The target is the archaeal heat shock protein Hsp20.

Target sequence: MGLVKEVIKEIGNKSREFYEFVLPPIDMYLNDDNLKVVIDIPGFSKKDIKLTLCGDILSIQACKEVDEKESESLISKQRPNIIDKKIRLPIDIKQGEEKIDSAKYEDGVLTLVIPVTKKGKDISIE

Starting minibinder sequence: SSELEKELIERLKKLLENDPDKKEFDEDFLDLIVRFFSLFIAFILGVGDPDEQKKQAQDIVVEMSPKQQQKLRQLFPEFVQEIIKFLIEKAN

Folding the sequences together gives this model.
Amino acid sequence: MGLVKEVIKEIGNKSREFYEFVLPPIDMYLNDDNLKVVIDIPGFSKKDIKLTLCGDILSIQACKEVDEKESESLISKQRPNIIDKKIRLPIDIKQGEEKIDSAKYEDGVLTLVIPVTKKGKDISIE
Amino acid sequence: SSELEKELIERLKKLLENDPDKKEFDEDFLDLIVRFFSLFIAFILGVGDPDEQKKQAQDIVVEMSPKQQQKLRQLFPEFVQEIIKFLIEKAN
């Protein structure tokens, strides 16, 4: 009945808010040379986005102000004004040796290219 | 309430016992999952600070391997359905 629909709606909205905060939609592409990370962060300016890589943890912080106009009322708010996300990368990065090949923000999409440390060493025979 | 949280944790445990990948769940992963979903349950029930719960849950996810995170992504919607079923049963 009406109560059941309200429960489903409320739990669905809260679950989406929680899930998207802790497990944001991120595409990752890996080859022998690099890891490419693609993240949707729509509606921010490049200058408002801070990226930090510490070991294999990528931190994304962004904050924007939203101007409220007296001519309109906010009746549904789902888009974030604050991004504060940590993402564990699936590659070996030694703390203190972090490198980024590129970081690009276009059309609300953040694209990072991170070099991959090659496995193994050539062993010289004396 | 505390009773609701306990009942939802029991449903989580049943969900984990019935998962086809159960043999791959070591003690460390199960601890991470229970802690994660305990924060989620508190968030859903409105008990405590929702922003702190999300931040603490994110810290738990960071401790997970990529394979563990993928399993969490699979478990999450299943547990949401269990929460919905439980709350509808309590409302009747």

All structures here are modeled, and every effect on binding is a prediction, not a measurement.

Step 1 makes R73E in binder helix 4, where the arginine hydrogen-bonds to target Y19 and the backbone of L23 and P24. Predicted binding is unchanged, and the starting design remains the parent sequence. The glutamate only grazes Y19 and L23, so those hydrogen bonds appear dispensable.

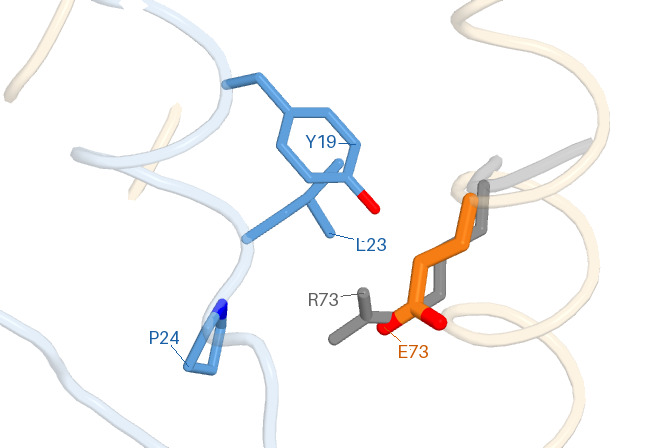
R73E beside target Y19, L23 and P24, with the old side chain gray, the new one orange and target residues blue. Throughout, dashed lines are the polar contacts of just the one model drawn; the text counts only contacts that most of the models share.

Step 2, P66F, replaces a helix 4 proline that has no stable contact with the target. The variant outperforms the parent sequence in silico and takes its place. The phenylalanine reaches target M28 and P90, probably burying nonpolar surface that the proline left unused.

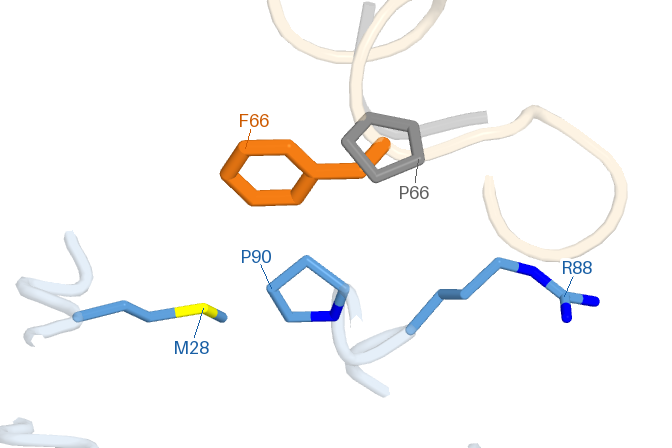
P66F with target M28, R88 and P90.

Step 3 combines I44K+V80E. In helix 2, I44 lies against target I11 and K14, while V80 in helix 4 touches target S15. The pair scores below the parent sequence and is dropped. Both new side chains hydrogen-bond to S15, but binder F76 loses contact with that serine. The bonds may not repay the cost of placing charges against a largely nonpolar helix face.

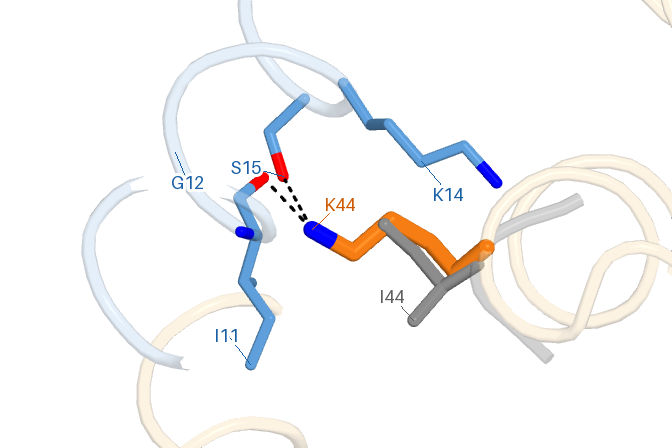
I44K with target I11, G12, K14 and S15.

In step 4, L39Q+R73K alters a helix 2 leucine that just brushes target F18, along with the arginine bonded to target Y19, L23 and P24. The variant scores level with the parent sequence, which is retained. Q39 stays peripheral, and K73 rests on L23 without the hydrogen bonds, again suggesting that they matter little.

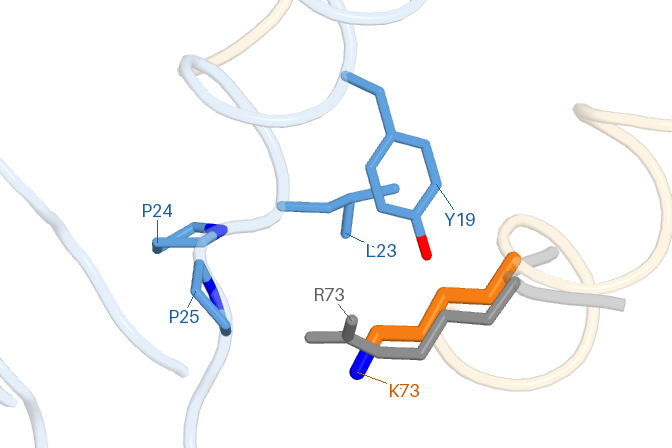
R73K with target Y19, L23, P24 and P25.

Step 5 introduces F43I+V62L. F43 in helix 2 contacts target K14, E17 and F18; V62 in helix 3 meets target I57 and K86 and makes a backbone hydrogen bond to R88. The pair is predicted to stabilize the complex, and both substitutions are carried forward. I43 touches only F18, while L62 keeps K86 and the backbone bond. The contacts do not explain the gain.

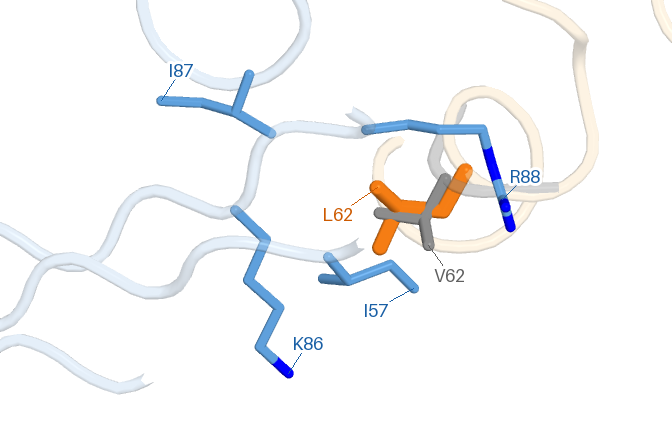
V62L with target I57, K86, I87 and R88.

Step 6 tests Q58W+R73I. Q58 in helix 3 sits against target F21 and K86, and R73 against target Y19, L23 and P24. Predicted binding is sharply reduced, so neither is kept. W58 lies on target E17, F18 and F21, away from K86, and I73 touches only V22. The bulky indole may force a poorer pose, although the isoleucine could also be responsible.

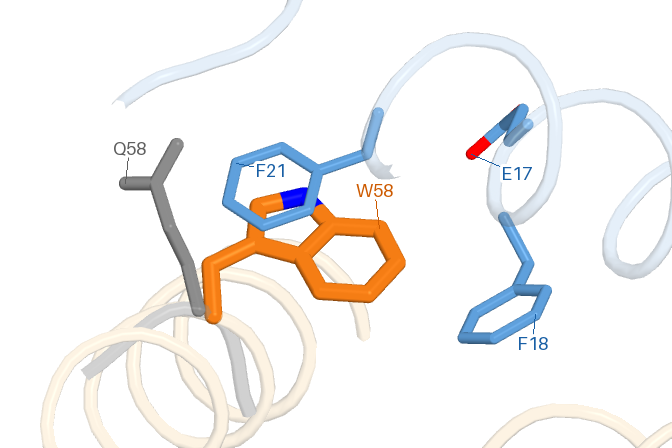
Q58W with target E17, F18 and F21, the earlier binder overlaid on the new pose.

Step 7, Q58R+I88Y, changes the same glutamine and a helix 4 isoleucine that contacts target V4 and I8. The variant scores above the parent sequence and succeeds it. R58 runs along target F21, V22 and K86 and forms a salt bridge and a hydrogen bond with target D84. Y88 keeps only I8, and binder F66 loses target M28. Pairing with D84 plausibly outweighs repulsion from K86, but the two substitutions are not separated.

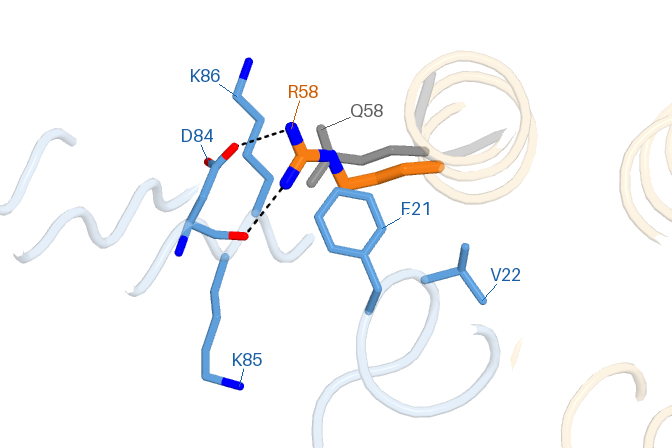
Q58R with target F21, V22, D84, K85 and K86.

Step 8 applies V61Y+R73L to two residues that flank target L23, from helices 3 and 4 respectively. The variant badly underperforms in silico and is discarded. No reliable pose is obtained. Tyrosine may be too large for the valine's space, or position 73 may prefer a polar side chain, given that it tolerates glutamate and lysine.

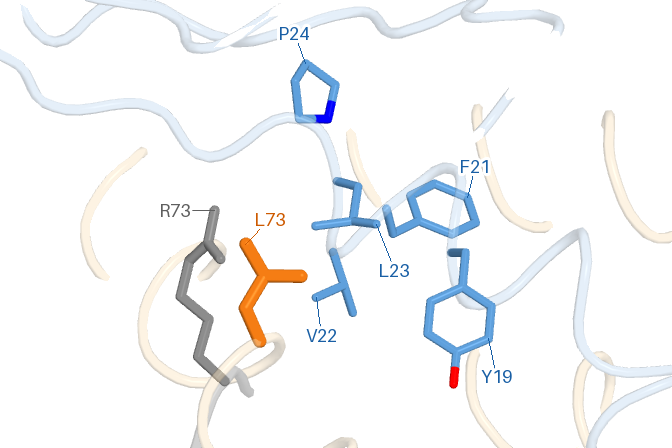
R73L with target Y19, F21, V22, L23 and P24.

Step 9 makes F66M+A91L at opposite ends of helix 4, where F66 rests on target P90 and A91 on target V4. Predicted binding is reduced, and the parent sequence stands. L91 adds target V7, but M66 finds no lasting contact and binder Y88 leaves target I8. Loss of the ring on P90 is a likely contributor, consistent with step 2.

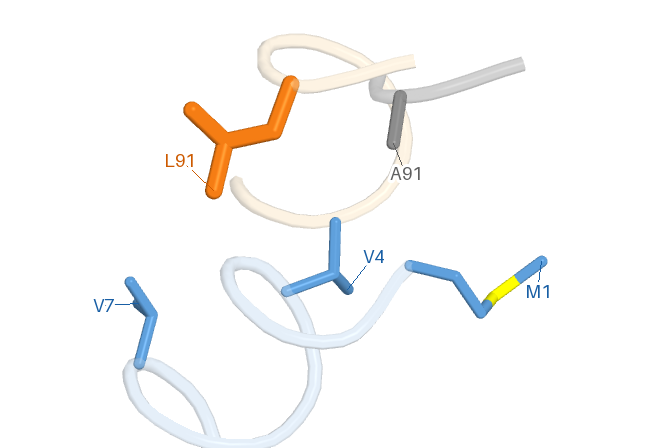
A91L with target M1, V4 and V7.

Step 10 is the reversion L62V. The leucine now contacts target K86 and I87 and retains the backbone bond to R88. This substitution is predicted to destabilize the complex and is not adopted. Valine keeps the bond but exchanges target I87 for I57, and binder Y88 again leaves target I8. Leucine seems to fit this strand better, which supports a role for V62L in step 5.

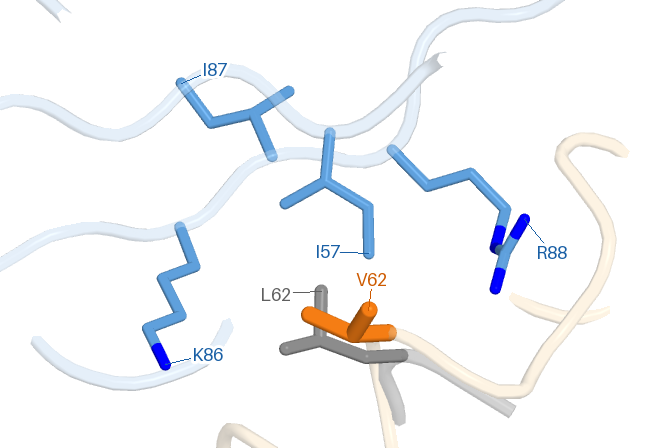
L62V with target I57, K86, I87 and R88.

In step 11, F76I replaces a helix 4 ring that lies across target S15, F18 and Y19. The variant scores far below the parent sequence and is dropped. The model cannot place it with confidence. A short, branched side chain probably cannot fill the space among these residues, so hydrophobicity alone appears insufficient.

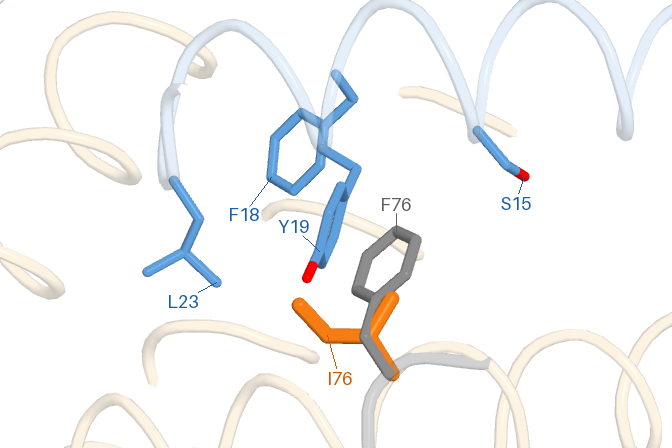
F76I overlaid on the earlier design's pose, with target S15, F18, Y19 and L23.

Step 12, L87K, changes a helix 4 leucine in contact with target I11. Predicted binding is greatly reduced, and leucine stays. The lysine touches target V7 as well as I11, while binder F66 loses target P90. Placing a charge against these aliphatic residues is likely to be costly despite the added contact.

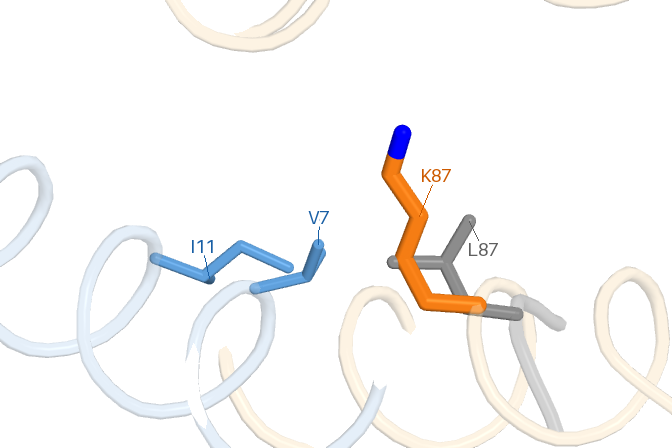
L87K with target V7 and I11.

Step 13 makes F76Y, adding a hydroxyl to the ring that spans target S15, F18 and Y19. Predicted binding is essentially unchanged, so phenylalanine is retained. Tyrosine preserves the packing and hydrogen-bonds to the S15 backbone. Together with step 11, this suggests that the aromatic ring is what counts.

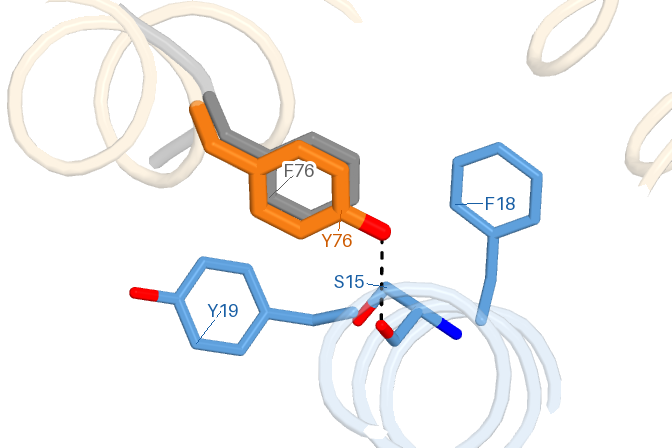
F76Y with target S15, F18 and Y19.

Step 14 combines F40L+R58I. F40 in helix 2 covers target S15 and F18, and R58 pairs with target D84. The variant underperforms in silico by a wide margin and is set aside. L40 keeps only F18; I58 still touches target F21, V22 and K86 but cannot form the salt bridge. Either loss could explain the result.

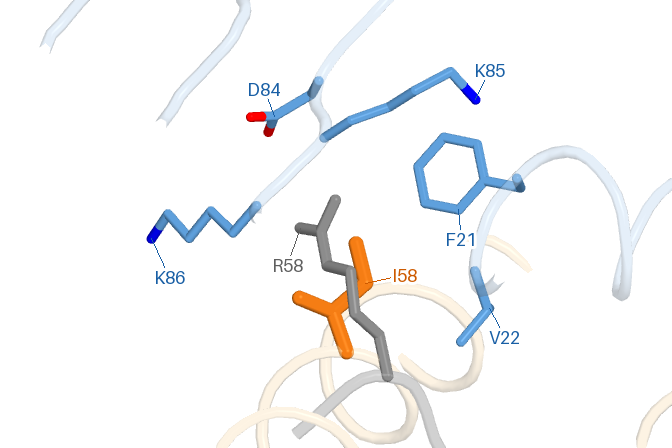
R58I with target F21, V22, D84, K85 and K86.

Step 15 introduces K55E+L87F, at a helix 3 lysine on target F21 and the leucine on target I11. The pair scores about the same as the parent sequence and is not carried forward. E55 stays on F21 but approaches the like charge of target D84, while F87 covers target V7 and I11. Position 87 appears to accept a larger nonpolar residue, though opposing effects could be canceling.

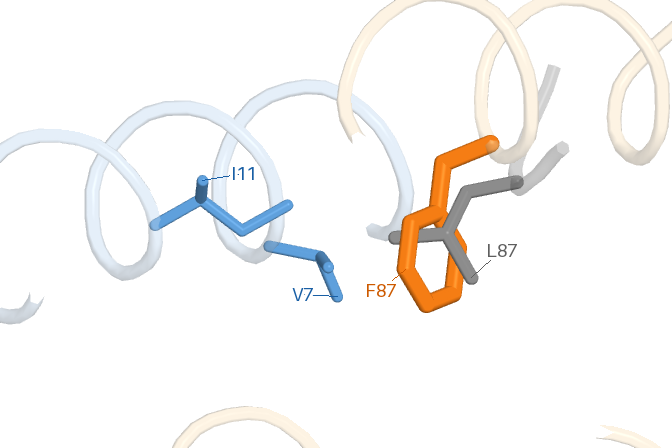
L87F with target V7 and I11.

Step 16, F40Q, substitutes only the ring that covers target S15 and F18. It is predicted to destabilize the complex severely and is discarded. No dependable pose emerges. A flexible amide is probably a poor replacement for aromatic packing against F18, and the result makes F40L a plausible contributor in step 14.

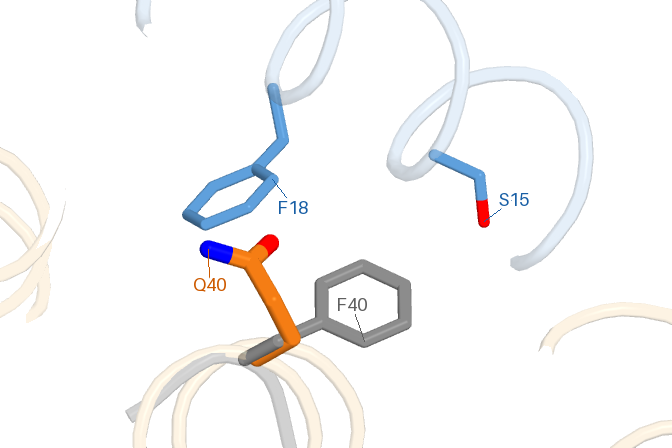
F40Q overlaid on the earlier design's pose, with target S15 and F18.

Step 17 makes Q69L+I83K in helix 4, where Q69 touches target L23 and I83 only skims target I11. The variant scores far below the parent sequence, which is kept. Its placement is uncertain, so contacts offer no explanation. A lysine near I11 may carry the penalty suspected in step 12, but Q69L cannot be excluded.

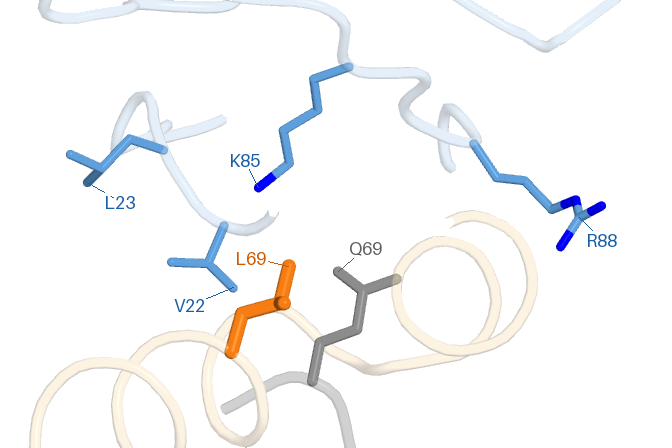
Q69L with target V22, L23, K85 and R88.

The best design is the product of step 7, carrying F43I+Q58R+V62L+P66F+I88Y. It scores far above the starting design and has a confidently modeled interface.

Final sequence: SSELEKELIERLKKLLENDPDKKEFDEDFLDLIVRFFSLFIAIILGVGDPDEQKKQARDIVLEMSFKQQQKLRQLFPEFVQEIIKFLYEKAN

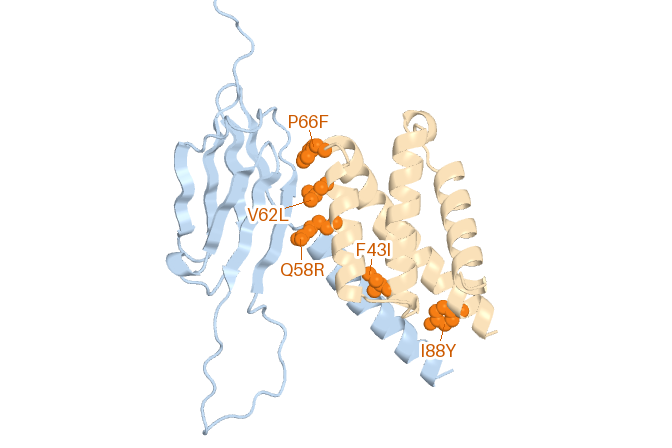
The final complex, with the target pale blue, the binder pale orange and side chains that differ from the start as orange spheres.

The predictions favor a binder that covers the nonpolar helical face of Hsp20 while also engaging the nearby strand. Aromatic rings at binder positions 40 and 76 appear to anchor it around target S15, F18 and Y19, with phenylalanine or tyrosine acceptable at 76. Nonpolar side chains suit position 87, and probably 44, against target I11. Along the strand and the loop that follows, the models favor leucine at 62 against target K86 and I87 and phenylalanine at 66 against target P90. Arginine at 58 pairs with target D84, although its benefit is seen only alongside I88Y.

The predictions disfavor removing the anchoring rings and placing charges against target V7 and I11. With less certainty, since they occur only in pairs, they also disfavor hydrophobic replacements at binder positions 58 and 73 and a bulky residue at 61. Extra hydrogen bonds around target S15 bring no predicted gain, and well-fitted nonpolar packing appears to matter more.